Engineer: The target is a tetratricopeptide repeat protein with this sequence: MNIEALECMLAAGKDGALLCFGLGKGWLDAGNPVRAATHLGRCVVLDPQYSAAWKLLGKAWLASGQPQAAREAWQRGLSVAGSKGDQQARKEMQVFLRRLDREQADLAKAG

The starting antibody Fv, numbered sequentially along each chain, is: VH: QVQLVQSGAEVKKPGASVKVSCKAFGYTDTDYYMHWVRQAPGQGLEWVGWISMANGNTNYAQKFQGRVTMTRDTSISTAYMELSRLRSDDTAVYYCARSGVLLGILAIWGQGTMVTVSS VL: DIQMTQSPSSVSASVGDRVTIACRASESVGKTVNWYQQRPGKAPQLLIYAADNLLSGVPSRFSGSGSGTDFTLTINSLQPEDFATYYCQQNVNNLYTFGGGTKLEIK

Folding the sequences together gives this model.
Amino acid sequence: MNIEALECMLAAGKDGALLCFGLGKGWLDAGNPVRAATHLGRCVVLDPQYSAAWKLLGKAWLASGQPQAAREAWQRGLSVAGSKGDQQARKEMQVFLRRLDREQADLAKAG
Amino acid sequence: QVQLVQSGAEVKKPGASVKVSCKAFGYTDTDYYMHWVRQAPGQGLEWVGWISMANGNTNYAQKFQGRVTMTRDTSISTAYMELSRLRSDDTAVYYCARSGVLLGILAIWGQGTMVTVSS
Amino acid sequence: DIQMTQSPSSVSASVGDRVTIACRASESVGKTVNWYQQRPGKAPQLLIYAADNLLSGVPSRFSGSGSGTDFTLTINSLQPEDFATYYCQQNVNNLYTFGGGTKLEIK
Repeated sequence: MNIEALECMLAAGKDGALLCFGLGKGWLDAGNPVRAATHLGRCVVLDPQYSAAWKLLGKAWLASGQPQAAREAWQRGLSVAGSKGDQQARKEMQVFLRRLDREQADLAKAG
Repeated sequence: QVQLVQSGAEVKKPGASVKVSCKAFGYTDTDYYMHWVRQAPGQGLEWVGWISMANGNTNYAQKFQGRVTMTRDTSISTAYMELSRLRSDDTAVYYCARSGVLLGILAIWGQGTMVTVSS
Repeated sequence: DIQMTQSPSSVSASVGDRVTIACRASESVGKTVNWYQQRPGKAPQLLIYAADNLLSGVPSRFSGSGSGTDFTLTINSLQPEDFATYYCQQNVNNLYTFGGGTKLEIK
């Protein structure tokens, strides 16, 4: 997947939500979660019912050192996946939220 | 309270191996990474690698690839780091530290194990 | 690999002073920078995670800031127990790199 070609397609006015998802996934795979979060944030604005985009947005926020933004993205994605019957995305985001809760509670106890 | 307790100090000759243990108290599952971080006398902190307590997968700093082996025994909540072909510049305090798998934050540290390599 | 450059390497200060320690990443790390305090003969202790989150129980005179490549740890009104060595550390992509440390000494 060529990120540069996808950025050019975005500038040319191609399908906004699907293209932003591809860019977000591409930047995550390339190890640039800050850029990924920007594109995935736009993706969920364009299509708030995009369960997979909410999941990746949370991952991008977490990898950017923003665990609260990650939680919010997964909470929104959980609700969206539930209403759409997307049980796989729902289960994945439930696991992420439970794990994040445990890790943040452990940090509170460590202090 | 969560606590990491490490094995005692070791004195080794160049060319030997050392195996340091780190036992976790207060844990109920294996959904964590155990890290090893060393500190030579008067020097800074150097990350050696981590092991997943859940599945045994490891990630080593490139400097230690081929010389370090990390293992775990989940039945006794213990992680191990073995460093082979020791040389004098491996003399350091070796710390274990725990992180969650999502946040990756080294919040809980062991007391350290001094490893001295001298002829 | 991402390098973390910490400055200054040492600083001399008095009780009551304000001290700022800087850390620069060789490439953007978002906010994935953590700060540790190490007193002589002791293991490091986490102070701040994700650039600006103060760990529970850490005194409010400690604060962190930064995003991208430039990060700071600030200690307001130094206390005798704050004379220690401080390390920044990044953990992007499950790789861990520490800064070289800043030794804070009593003037």

Analyst: The structures and binding outcomes here are all predictions, with no measurements behind them.

Engineer: What does L to Y at heavy-chain position 102 do?

Analyst: The modelled interaction stays about as strong, so the parent sequence keeps leucine. In CDR-H3, L102 rests against target L62, R99, L100 and E103, with a backbone hydrogen bond to E103. Tyrosine keeps all that and reaches target W74 and F96. Nearby, heavy-chain L103 picks up target Q104, while heavy-chain V101 loses target R99. The larger ring apparently fits without bringing a net benefit.

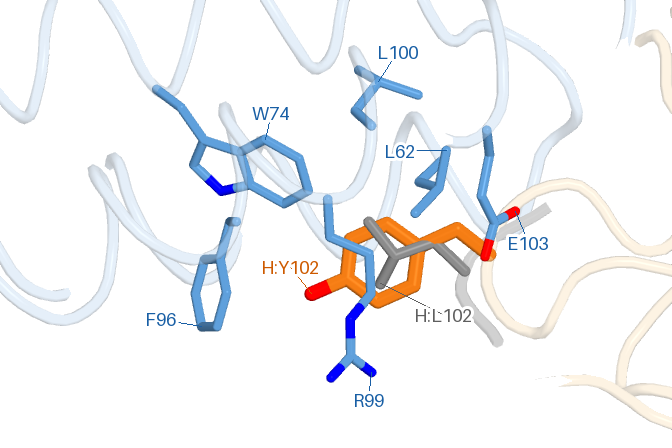
L to Y at heavy-chain position 102, with the old side chain gray, the new one orange, and target L62, W74, F96, R99, L100 and E103 blue. The close-ups each come from a single predicted structure, whose polar contacts are dashed; the discussion ignores those that don't recur across predictions.

Engineer: What about G to A at heavy-chain position 100 together with V to S at position 101?

Analyst: That mutant is expected to be a much weaker binder, and it is dropped. In the parent sequence, heavy-chain G100 grazes target E103, while V101 lies against target R99 and bonds to E103 through its backbone. The mutant cannot be placed reliably on the target, so there are no new contacts to explain the loss or to separate the replacements.

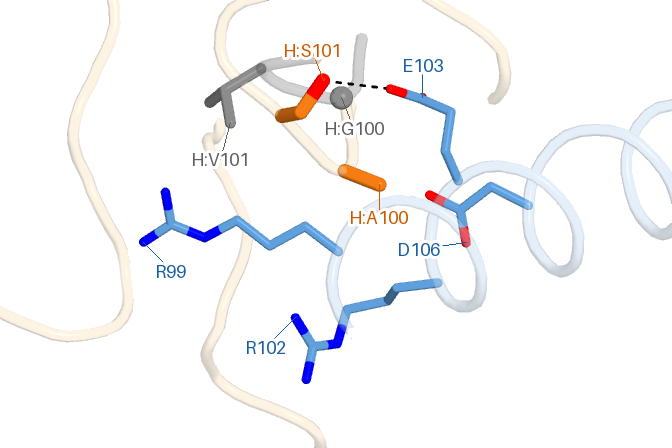
G to A at heavy-chain position 100 and V to S at position 101, with target R99, R102, E103 and D106.

Engineer: And V to S at heavy-chain position 101 alone?

Analyst: Predicted binding is about the same, and valine stays. Serine gives up the contact with target R99 but keeps the backbone bond to E103. This suggests that the double mutant suffers from the alanine, either alone or in combination with serine.

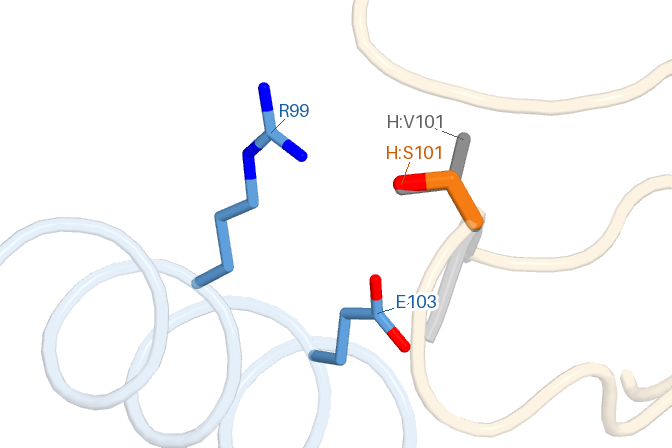
V to S at heavy-chain position 101, with target R99 and E103.

Engineer: How does L to I at heavy-chain position 103 fare?

Analyst: The modelled interaction gets weaker, so leucine remains. This CDR-H3 leucine nestles against target P67, L100 and E103. Isoleucine keeps the backbone bond to target E103 but trades P67 for L107, and heavy-chain V101 loses target R99. Both side chains are hydrophobic and equal in size, so shape probably matters: isoleucine branches closer to the backbone.

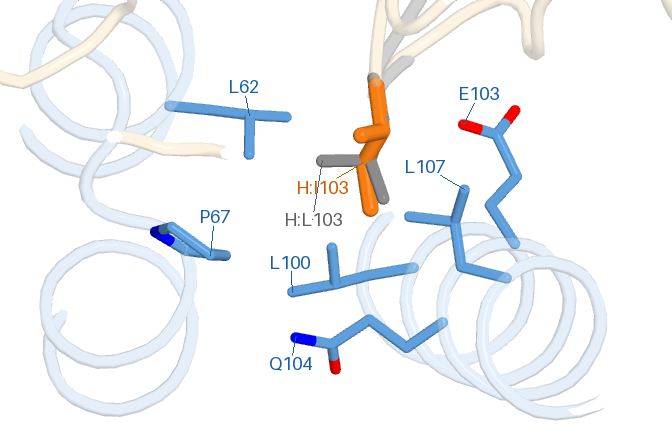
L to I at heavy-chain position 103, with target residues including P67, L100, E103 and L107.

Engineer: What happens with L to E at heavy-chain position 102?

Analyst: Expected binding hardly changes, and the parent sequence stands. Glutamate forms a salt bridge with target K59 and still lies along L62, R99 and L100. It no longer presses against target E103, though its backbone bond there survives. Heavy-chain G100, G104 and I105 gain backbone bonds to that residue, while V101 loses its own. The cost of partly burying a charge may offset the gains.

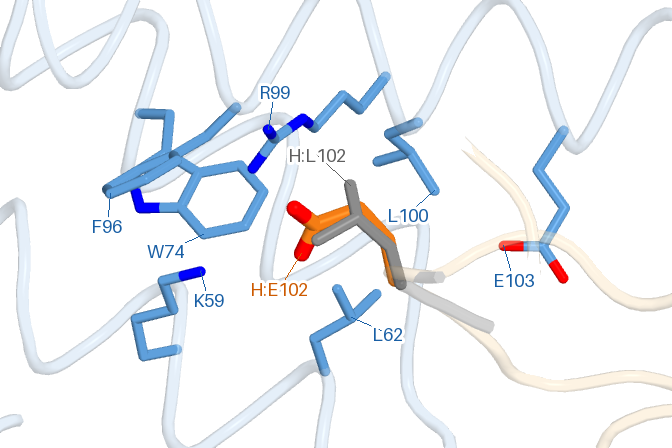
L to E at heavy-chain position 102, with target residues including K59, L62, R99, L100 and E103.

Engineer: What about V to I at light-chain position 29?

Analyst: This mutant is expected to be a stronger binder, and it becomes the parent sequence. The CDR-L1 valine only brushes target S64, and isoleucine is similarly light in its contact with V34 and S64. Such marginal contacts don't explain the gain, though the extra methyl group might help settle the loop.

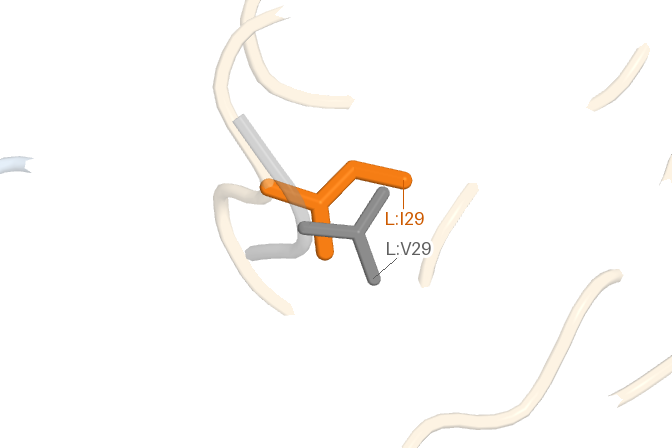
V to I at light-chain position 29, with no target residue near enough to be drawn.

Engineer: And G to P at heavy-chain position 100?

Analyst: A weaker binder is expected, so glycine stays. Proline sits against target E103, which glycine only skims, but heavy-chain L103 loses a contact with target L62, and light-chain S56 loses target A108. Taken with the earlier alanine-containing mutant, this suggests that CDR-H3 needs glycine's small size or backbone freedom here.

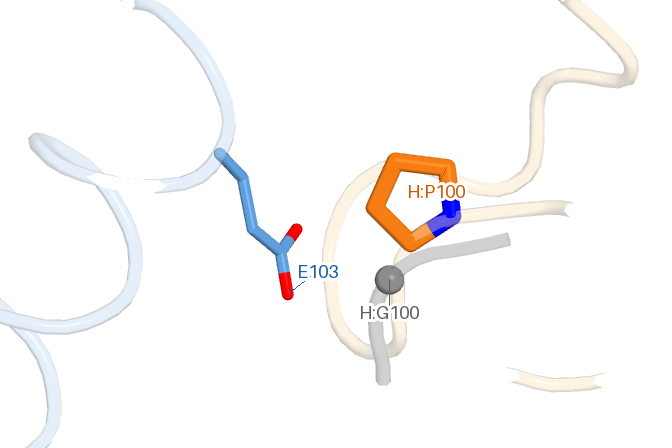
G to P at heavy-chain position 100, with target E103.

Engineer: What does V to L at light-chain position 92 do?

Analyst: The modelled interaction gets stronger, and L92 joins light-chain I29 in the parent sequence. In CDR-L3, valine scarcely reaches target G31 and P33, whereas the longer leucine settles against P33. Covering that nonpolar ring plausibly accounts for the gain, even though heavy-chain L103 loses contact with target L62.

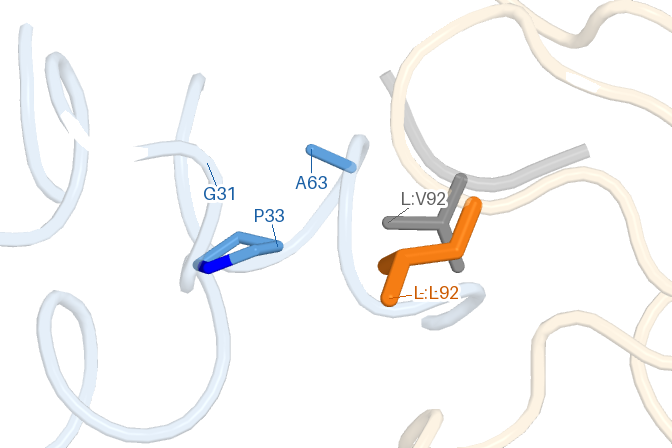
V to L at light-chain position 92, with target G31, P33 and A63.

Engineer: How about T to Y at light-chain position 32?

Analyst: It is expected to be a weaker binder and is not kept. The CDR-L1 threonine rests on target S64, while tyrosine meets A63 instead. The effects extend into CDR-H3. Heavy-chain V101 loses its backbone bond to target E103, L102 trades its packing against target E103 for W74, and L103 trades target P67 for L62. Heavy-chain R98 also comes close to target R102, another positive charge. The bulky ring seems to disturb how the antibody sits.

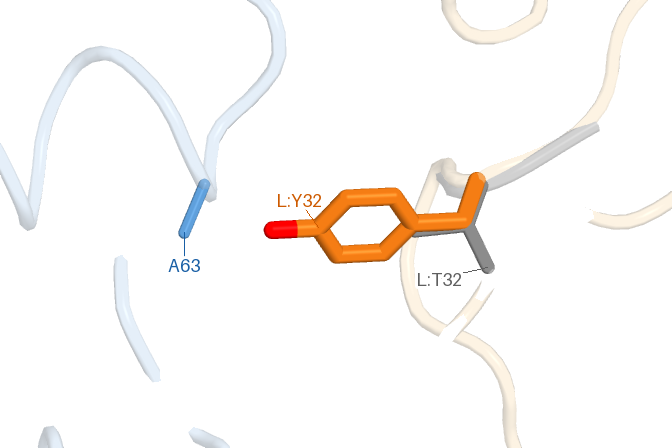
T to Y at light-chain position 32, with the old binder laid onto the new pose and target A63 drawn.

Engineer: What comes of S to G at light-chain position 56?

Analyst: The modelled interaction is essentially unchanged, so serine stays. This CDR-L2 residue lies against target A108, whereas glycine just grazes G111. The serine contact, near the end of the target chain, appears to contribute little.

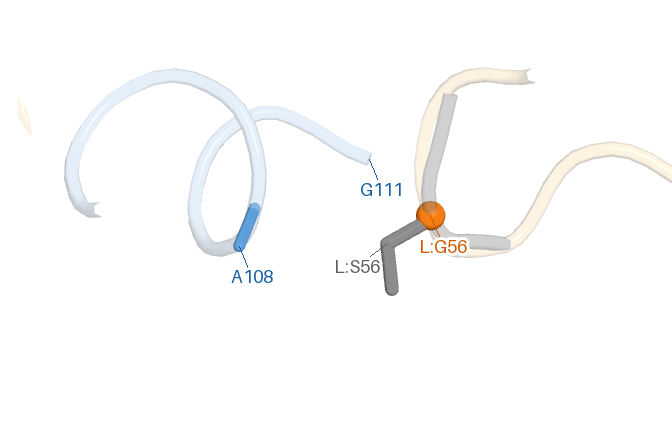
S to G at light-chain position 56, with target A108 and G111.

Engineer: And D to Y at heavy-chain position 29?

Analyst: It is expected to bind about as well as the parent sequence, which is retained. The CDR-H1 aspartate makes a salt bridge with target R102. Tyrosine leans against that arginine instead and hydrogen-bonds to target D106, so the new interactions may roughly repay the lost charge pair.

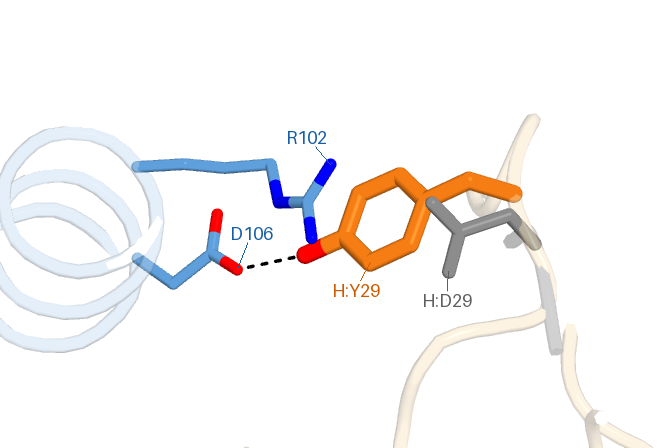
D to Y at heavy-chain position 29, with target R102 and D106.

Engineer: What about N to Y at light-chain position 93?

Analyst: The modelled interaction gets much weaker, and asparagine stays. In CDR-L3, N93 fits against target G31 and hydrogen-bonds to its backbone. Tyrosine keeps the contact but loses the bond. A loop glycine offers mostly backbone to a partner, so a compact amide probably suits it far better than a large ring.

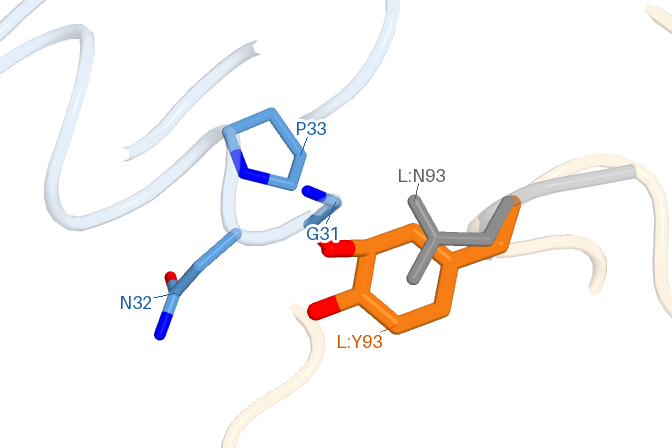
N to Y at light-chain position 93, with target G31, N32 and P33.

Engineer: How does V to S at heavy-chain position 101 fare in the current parent sequence?

Analyst: Again predicted binding is about level, and valine remains. Here valine's only notable contact is its backbone bond to target E103. Serine keeps that and adds a hydrogen bond to target R99, while heavy-chain L102 stops pressing against E103. The added bond brings no clear net gain.

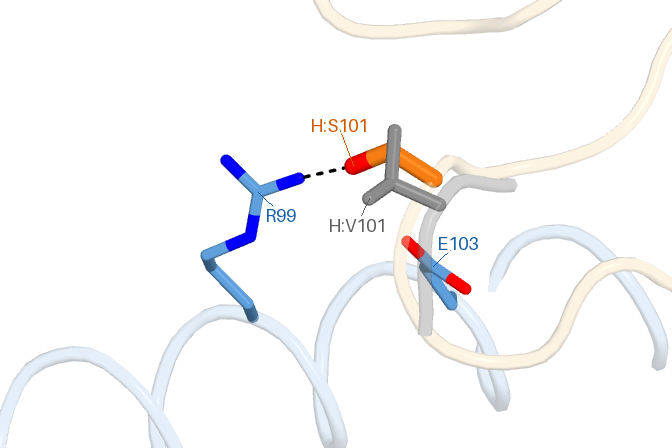
V to S at heavy-chain position 101, shown beside target R99 and E103.

Engineer: What about V to T at heavy-chain position 101 together with L to M at position 102?

Analyst: This mutant is expected to be a stronger binder, and both replacements enter the parent sequence. Threonine adds a hydrogen bond to target R99. Methionine keeps target L62, R99 and E103, gives up L100, and reaches W74 and F96. Both positions retain their backbone bonds to target E103.

Neither replacement can take the credit alone. Serine also bonds to target R99, and tyrosine also reaches those aromatic residues, without a predicted gain. Perhaps it helps to combine threonine, which has a hydroxyl on a valine-like shape, with a flexible methionine that can adapt to the pocket.

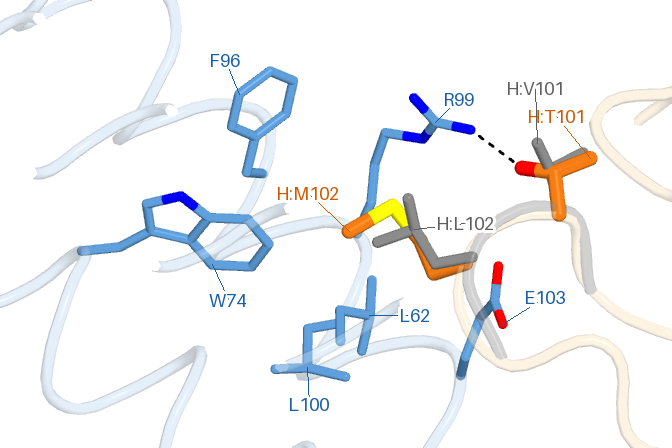
V to T at heavy-chain position 101 and L to M at position 102, with target L62, W74, F96, R99, L100 and E103.

Engineer: What does I to T at heavy-chain position 105 do?

Analyst: The modelled interaction holds about steady, so isoleucine stays. This CDR-H3 side chain rests against target L107, which the smaller threonine hardly reaches. Heavy-chain R98 also loses its salt bridge with target D106. Meanwhile light-chain Y49 gains a hydrogen bond to target Q104 and light-chain A50 meets target P67, which may compensate.

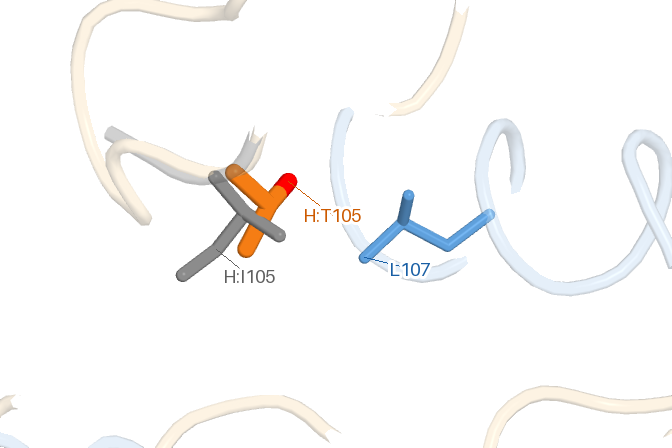
I to T at heavy-chain position 105, with target L107.

Engineer: Which design comes out best overall?

Analyst: It carries V to I at light-chain position 29, V to L at light-chain position 92, V to T at heavy-chain position 101 and L to M at heavy-chain position 102. It is expected to be a much stronger binder than the starting antibody, and its interface is predicted with confidence.

Its sequence is: VH: QVQLVQSGAEVKKPGASVKVSCKAFGYTDTDYYMHWVRQAPGQGLEWVGWISMANGNTNYAQKFQGRVTMTRDTSISTAYMELSRLRSDDTAVYYCARSGTMLGILAIWGQGTMVTVSS VL: DIQMTQSPSSVSASVGDRVTIACRASESIGKTVNWYQQRPGKAPQLLIYAADNLLSGVPSRFSGSGSGTDFTLTINSLQPEDFATYYCQQNLNNLYTFGGGTKLEIK

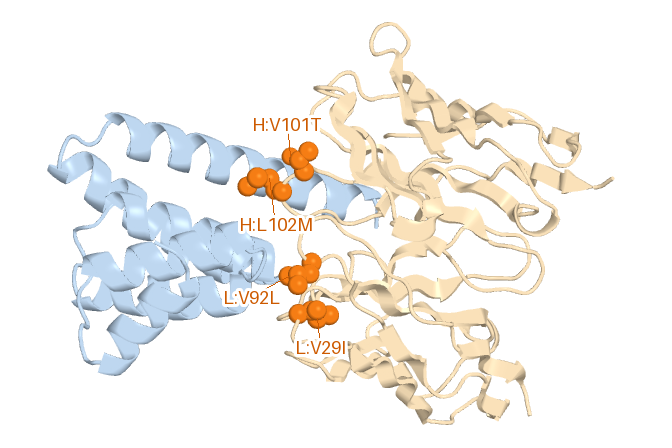
The whole final complex, with the target pale blue, the binder pale orange, and side chains that differ from the start as orange spheres.

Engineer: So what does this target want from a binder?

Analyst: The predictions favor a CDR-H3 whose backbone bonds to target E103 from heavy-chain positions 101 to 103. Within that loop they favor glycine at 100, threonine at 101 paired with methionine at 102, and leucine at 103. Threonine bonds to target R99, methionine reaches the hydrophobic patch of target L62, W74 and F96, and leucine covers target P67 and L100.

Around this core, heavy-chain D29 pairs with target R102, D31 with target R99 and R102, and R98 with target D106. Heavy-chain I105 and light-chain Y49 and L55 gather around target L107. In the light chain, the predictions favor isoleucine at 29, leucine at 92 against target P33, and asparagine at 93 bonded to the backbone of target G31.

They tolerate tyrosine at heavy-chain 29, threonine at heavy-chain 105 and glycine at light-chain 56. They argue against tyrosine at light-chain 32 or 93, isoleucine at heavy-chain 103, and proline or probably alanine at heavy-chain 100. Overall, they favor modest adjustments of side-chain length and polarity that leave the hydrogen bonds to target E103 and G31 intact.